Designing a nanobody against a bacterial DUF1857 domain-containing protein

The target was a bacterial DUF1857 domain-containing protein: MYALSHAIPVNPPGAEPALTREQVWRGLELKAENAMPFVDGMTQCDVDERSGNTLTRTITFRGTQHREKITLFAPVKVQFERLDGTGWIDNVIIESADGLLLTFTFGITFPGIAEGTAEEQAQGDNMRGAYTGAVAATLNRVRQMVRDGELA

The starting nanobody, numbered sequentially along its chain, was: EVQLLESGGGEVQPGGSLRLSCAASGFTFSDSAMSWYRQAPGKQREWVSVILANGKTYYAESVKGRFTISRDNAKNTLYLQMSSLRAEDTAVYYCAKIDLDAYELVPGITYYWGQGTLVTVKP

The two are predicted to dock like this:
Amino acid sequence: MYALSHAIPVNPPGAEPALTREQVWRGLELKAENAMPFVDGMTQCDVDERSGNTLTRTITFRGTQHREKITLFAPVKVQFERLDGTGWIDNVIIESADGLLLTFTFGITFPGIAEGTAEEQAQGDNMRGAYTGAVAATLNRVRQMVRDGELA
Amino acid sequence: EVQLLESGGGEVQPGGSLRLSCAASGFTFSDSAMSWYRQAPGKQREWVSVILANGKTYYAESVKGRFTISRDNAKNTLYLQMSSLRAEDTAVYYCAKIDLDAYELVPGITYYWGQGTLVTVKP
Repeated sequence: MYALSHAIPVNPPGAEPALTREQVWRGLELKAENAMPFVDGMTQCDVDERSGNTLTRTITFRGTQHREKITLFAPVKVQFERLDGTGWIDNVIIESADGLLLTFTFGITFPGIAEGTAEEQAQGDNMRGAYTGAVAATLNRVRQMVRDGELA
Repeated sequence: EVQLLESGGGEVQPGGSLRLSCAASGFTFSDSAMSWYRQAPGKQREWVSVILANGKTYYAESVKGRFTISRDNAKNTLYLQMSSLRAEDTAVYYCAKIDLDAYELVPGITYYWGQGTLVTVKP
């Protein structure tokens, strides 16, 4: 399994408007309900089931359909899991000495690539930029929604 | 259209050296991870090495220390410098472009392959 953790400031210098924990959380909730406005290449995002703080959704990304389980620990963490246990992602809003951060931690396997190999490491490192960019894009989308009055 | 053309294969004695080249066109070469694979007669294709867009390199254990992957982004060319060649290195060597697309738990990996170049290490 390849694992990575990354944290970005919610309000870097020059970020306008400044986002609160509540606004970031509302953005993460909206993305859990429907990720299509946040993700290029997604053509389906349907919530199949809800139970307490958990939902199961079906997504189609780049023409391939997937099912995932999402657990919401409001107003702190969103957890994503593959149903077969081969991958997970935690998005956590934290307080720090440097202000509010959005963390992104995951562990995944790659189909057709053996665990514990240099090939697995290479593939994970190749994906690093895509994952860190996706977190930044989510915050940028939330900031735009607040600016435009689409999010209170 | 993605096009990959390998060259530089041939016959070599054990302990010898060869340099493989892969001419790439039809995409932004500097943005892509580029890889070498090989397929020995009667065997499955196996991964040899990869160089990421940021220049990081990775090697299969069987070739580490003997093979060097490199790229020239100005010439859209991928290289594999092979040294200390052994009989077990005999294979058709393939250049590959790796497209990676990801959303959260969903990795999308697409490979584009060249036609291959034959390397024969005499026993």

All structures and outcomes here were predictions, with no measurements behind them.

1. The L100Y, L105I and G108E variant probably bound more strongly, and became the reference, the design to beat. In the binder's CDR3 loop, Y100 kept target M127 and traded N126 for F110 and Q123. I105 stayed against target F80 and W88, keeping its backbone hydrogen bond to R82, while E108 reached target F61 and R62, where glycine had made no lasting contact. No single replacement could be credited.

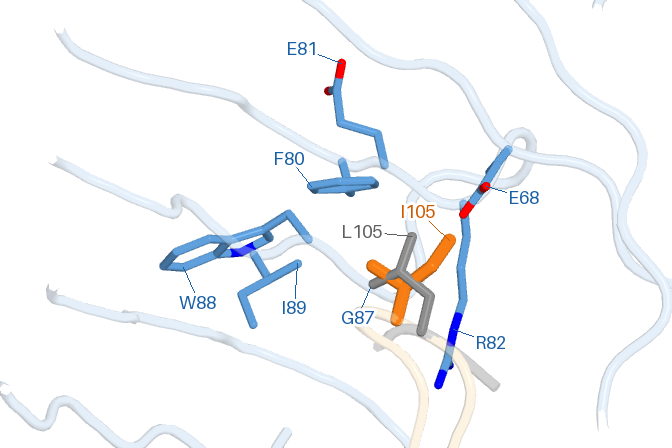
L105I near target E68, F80, R82 and W88, with the old side chain gray, the new one orange and target residues blue. Throughout, dashed lines are the polar contacts of just the one model drawn; the text goes by what most predictions agree on, which may be fewer bonds.

2. The thing to know about L52N, D99E and Y111M was that together they strengthened the predicted interaction, giving a new reference. In CDR2, L52 had rested against target D125 and N126, whereas N52 only grazed N126. Neither E99 nor M111 steadily touched the target. Contacts elsewhere came and went, leaving the gain without a clear explanation.

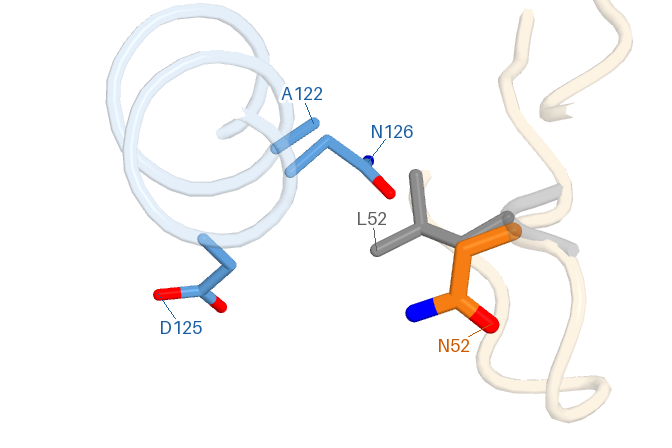
L52N beside target A122, D125 and N126.

3. For the Y100N, D101K and I105V variant, predicted affinity declined sharply, and the reference stood. Binder D101 had formed a salt bridge with target R62, and lysine put a positive charge beside that arginine. Repulsion was a plausible cause, although the binder also lost an aromatic ring at 100 and some bulk at 105.

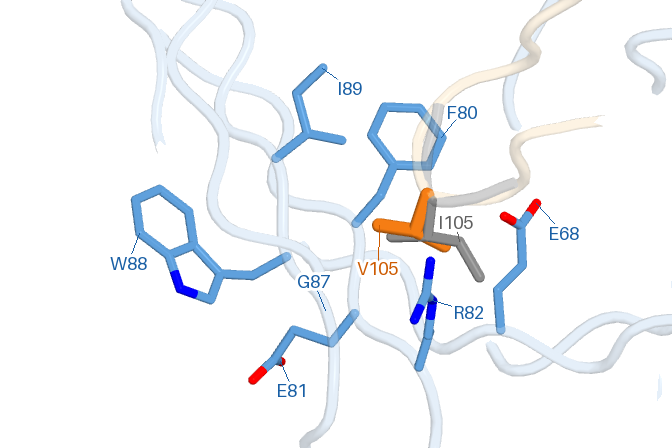
I105V among target F80, R82, W88 and I89.

4. This step evaluated Y100N and I105S. The binder was predicted to bind far more weakly than the reference. N100 still hydrogen-bonded to target Q123, but S105 lost target E68, F80 and E81, along with the backbone bond to R82. Small, polar serine probably filled this partly aromatic site poorly, though Y100N could have shared the blame.

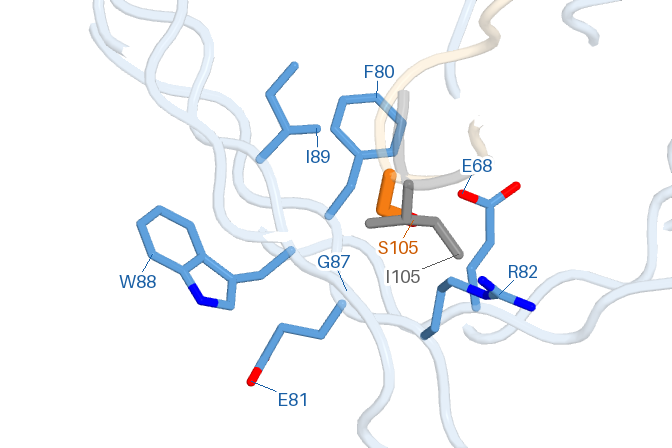
I105S with target E68, F80, R82 and W88.

5. The Y58W, A102L and I105T replacements seemed to hurt predicted binding badly. Lacking tyrosine's hydroxyl, binder W58 lost the hydrogen bond to target D125. L102 kept alanine's partners, while T105 merely brushed target E68 and I89 and no longer bonded to R82. The losses at 58 and 105 looked the likelier causes.

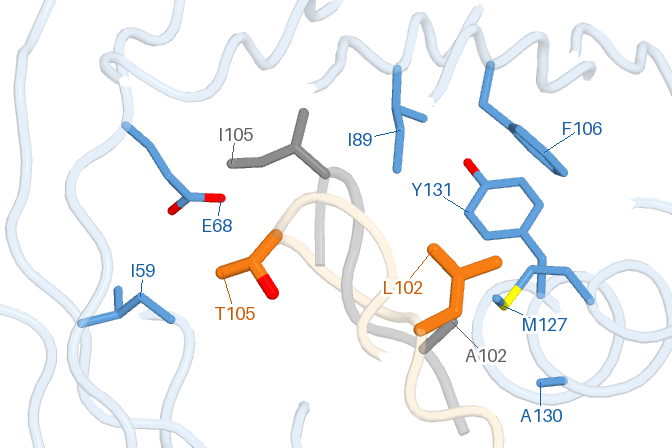
I105T and A102L near target E68, I89, A130 and Y131.

6. The Y100R, D101N and E104R variant probably bound far less strongly. It could not be placed reliably on the target, so its contacts were unknown. In the reference, binder D101 and E104 had paired with target R62 and K31. Removing those acids while adding arginines presumably spoiled the charge match.

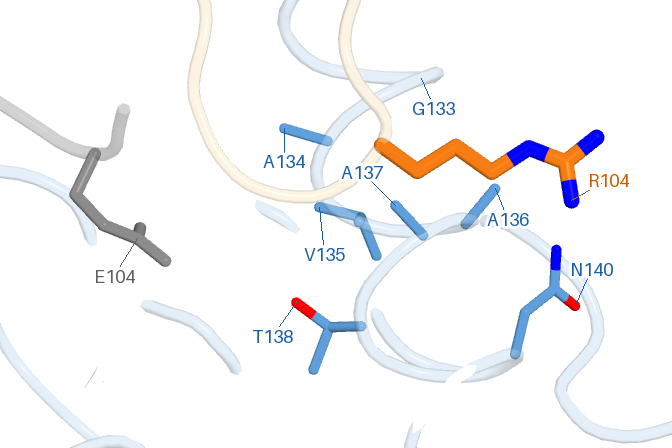
E104R, with the variant laid onto the earlier design's pose, near target A134, A137 and T138.

7. The point about Y100Q, D101S and I105L was that they greatly weakened the modelled interaction. Binder Q100 lost the hydrogen bond to target Q123, and S101 offered target R62 a hydrogen bond instead of a salt bridge. L105 sat much as it had in the starting design, suggesting that positions 100 and 101 contributed to the drop.

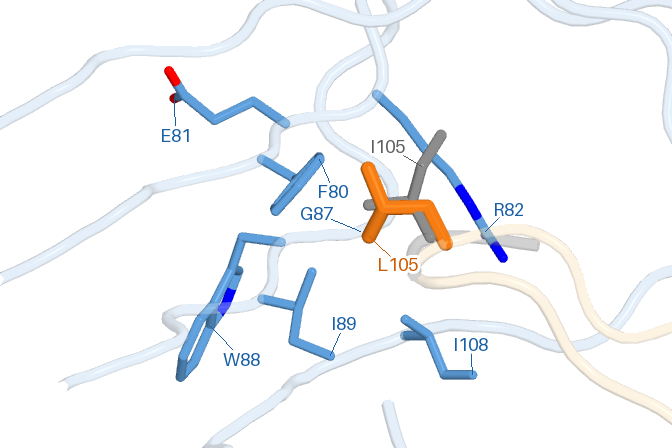
I105L among target F80, R82, W88 and I89.

8. For the I98V and Y100P variant, computed affinity fell steeply. Binder position 98 stayed at the fringe of the interface. P100 retained target M127 but gave up N126 and Q123, hydrogen bond included. Proline lacked tyrosine's reach and may also have constrained the loop's backbone.

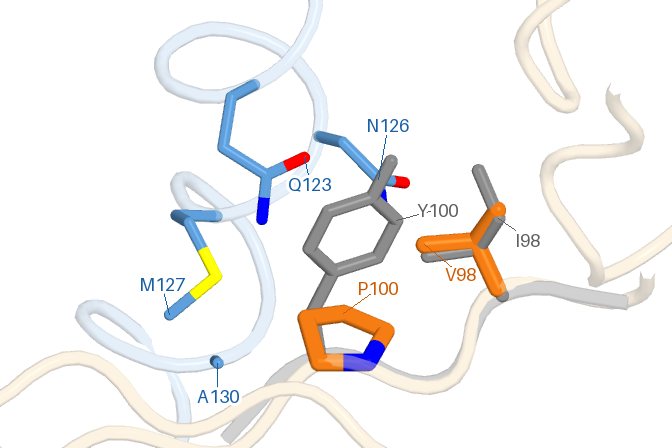
Y100P and I98V beside target Q123, N126 and M127.

9. Next came Y103I and P107Y. This binder was expected to bind more weakly than the reference. I103 kept hydrophobic contact with target V39, M42 and F61, but lost I59 and tyrosine's hydrogen bonds to R57 and E68. Y107 still met target F110 and M127, but not I108. Retaining much of the nonpolar contact may have limited the damage.

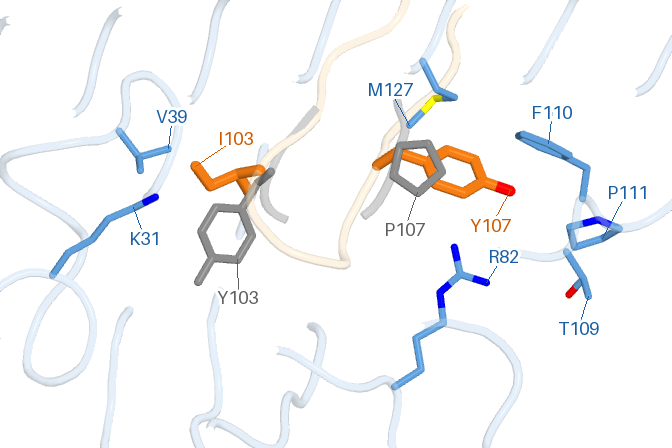
Y103I and P107Y with target V39, F110 and M127.

10. The Y58G, E104R and E108N replacements appeared to do serious harm to predicted binding, and no dependable arrangement of the complex emerged. Glycine removed the side chain that had bonded to target D125, and arginine reversed the charge that had faced target K31. Both variants carrying E104R thus lacked a reliable placement, which cast suspicion on it without isolating it.

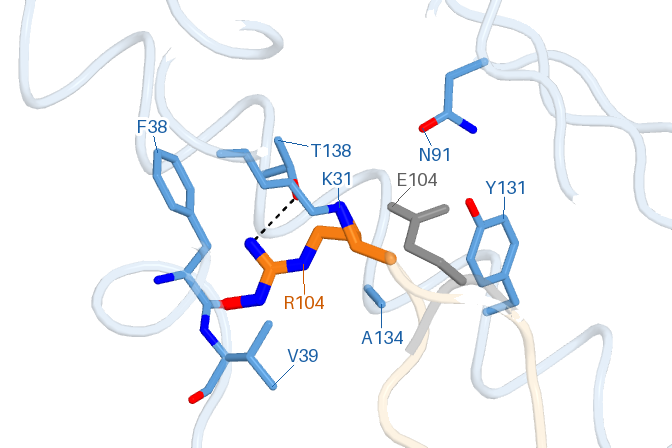
E104R near target K31, N91 and Y131.

11. The Y103V, E104V and I105D variant probably bound much less strongly, and the binder shifted on the target. V103 left tyrosine's hydrophobic site, and V104 lost the salt bridge to target K31. D105 paired with target K31 and R57 instead of lying against W88, but those new charge pairs evidently did not compensate.

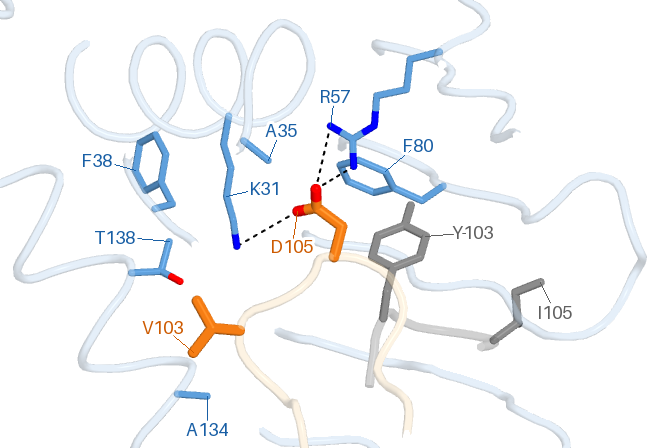
I105D and Y103V, with the old binder laid onto the new pose, near target K31, R57, F80 and A134.

12. What mattered about N52L, A102V and I105S was that they weakened the predicted interaction severely. Binder L52 and V102 stayed with the same target neighbours. S105 found hydrogen bonds to target E68 and Y131 but left F80, R82 and W88, and binder Y103 lost its bond to target R57. Polar contacts seemed a poor substitute for isoleucine's fit.

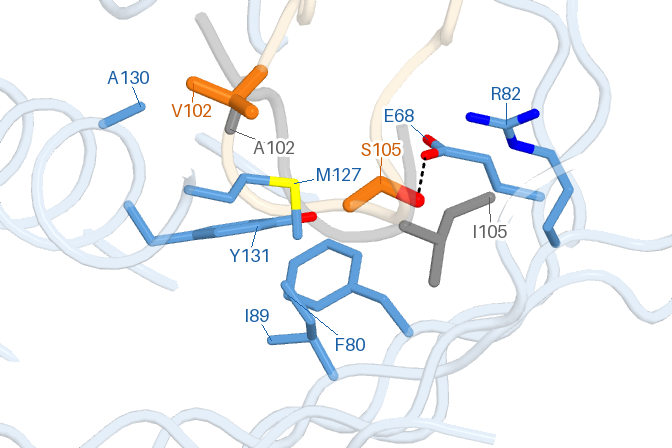
I105S and A102V near target E68, F80, A130 and Y131.

13. For the Y103Q, E104M and V106H variant, modelled affinity dropped a long way. Q103 kept target V39 and bonded to the D40 backbone, but lost tyrosine's other partners. Uncharged M104 touched target F61 instead of pairing with K31, and H106 kept target H66 while exchanging F61 for R82. Losing both ring and charge probably explained much of the decline.

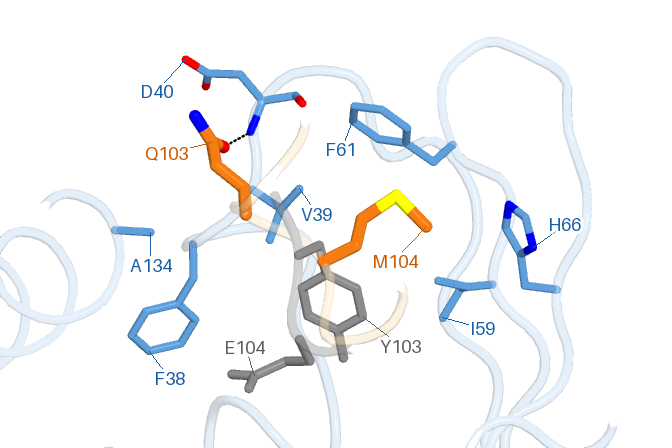
Y103Q and E104M with target V39, D40, I59 and F61.

14. This step tested D101E, A102R and I105N. The binder was predicted to bind far more weakly than the reference. E101 preserved the salt bridge to target R62, so the trouble probably lay elsewhere. R102 lost target Y131, while polar N105 kept target F80 and the backbone bond to R82 but lost E68, E81 and W88.

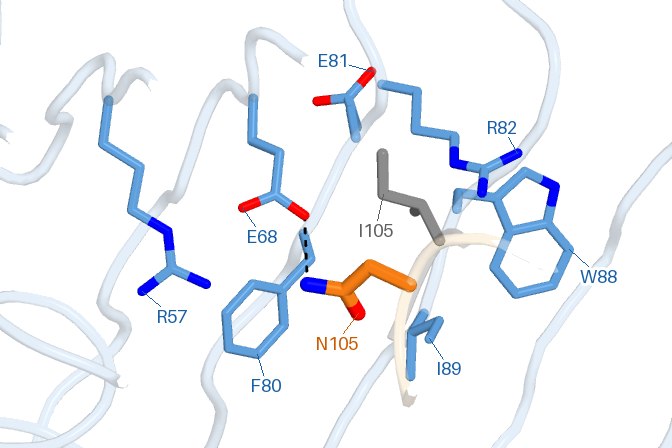
I105N among target E68, F80, R82 and W88.

15. The A33Y and I98T replacements seemed to help predicted binding, and both entered the reference. In CDR1, Y33 lay against target N126, which alanine had scarcely reached, while T98 made no persistent contact. Binder N52 and Y100 gained hydrogen bonds to that same N126, and framework W47 reached target A122. A closer fit around N126 was a reasonable explanation, though neither replacement was tested alone.

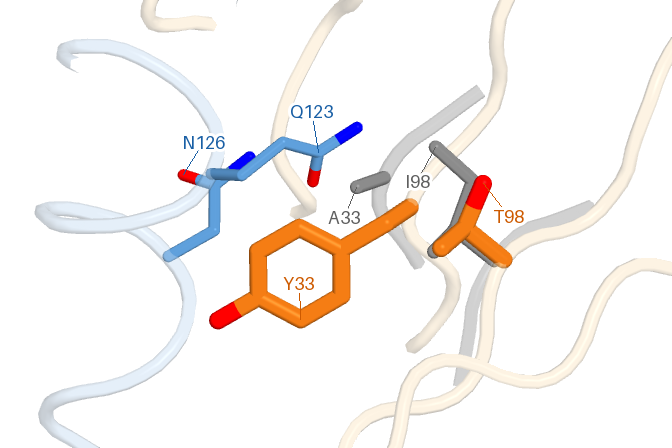
A33Y and I98T beside target Q123 and N126.

The best design combined steps 1, 2 and 15, carrying A33Y, L52N, I98T, D99E, L100Y, L105I, G108E and Y111M. It was predicted to bind far better than the start, with a confidently modelled interface.

Its sequence was: EVQLLESGGGEVQPGGSLRLSCAASGFTFSDSYMSWYRQAPGKQREWVSVINANGKTYYAESVKGRFTISRDNAKNTLYLQMSSLRAEDTAVYYCAKTEYDAYEIVPEITMYWGQGTLVTVKP

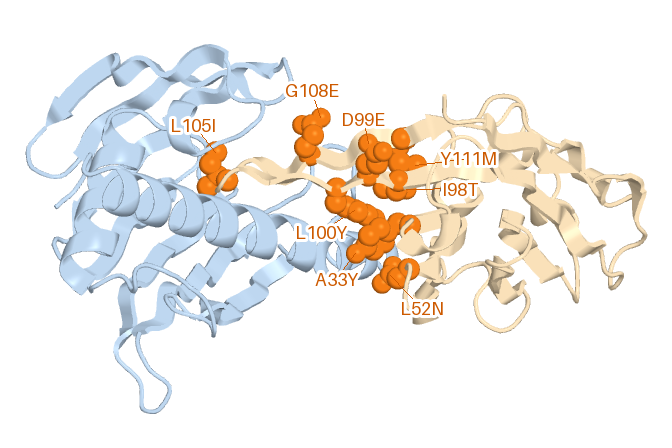
The final complex, with the target pale blue, the binder pale orange and side chains that differ from the start as orange spheres.

So what did this target want? The predictions favored an interface carried by CDR3, although replacements always came in groups, so each preference was an inference. Binder position 105 suited a sizeable aliphatic side chain, such as isoleucine, against target F80 and W88. Tyrosines combined a broad ring with hydrogen bonding: Y103 covered the target's patch around V39 and F61 while bonding to R57 and E68, and Y100 lay along target Q123, N126 and M127. Acids at binder 101 and 104 matched target R62 and K31. Outside CDR3, binder Y33, N52 and Y58 engaged the target helix around D125 and N126, with binder W47 supporting them nearby.

The predictions disfavored small or polar residues at binder 105, positive charge at 101 or 104, and giving up the tyrosines at 58, 100 or 103, even where new polar contacts appeared in exchange.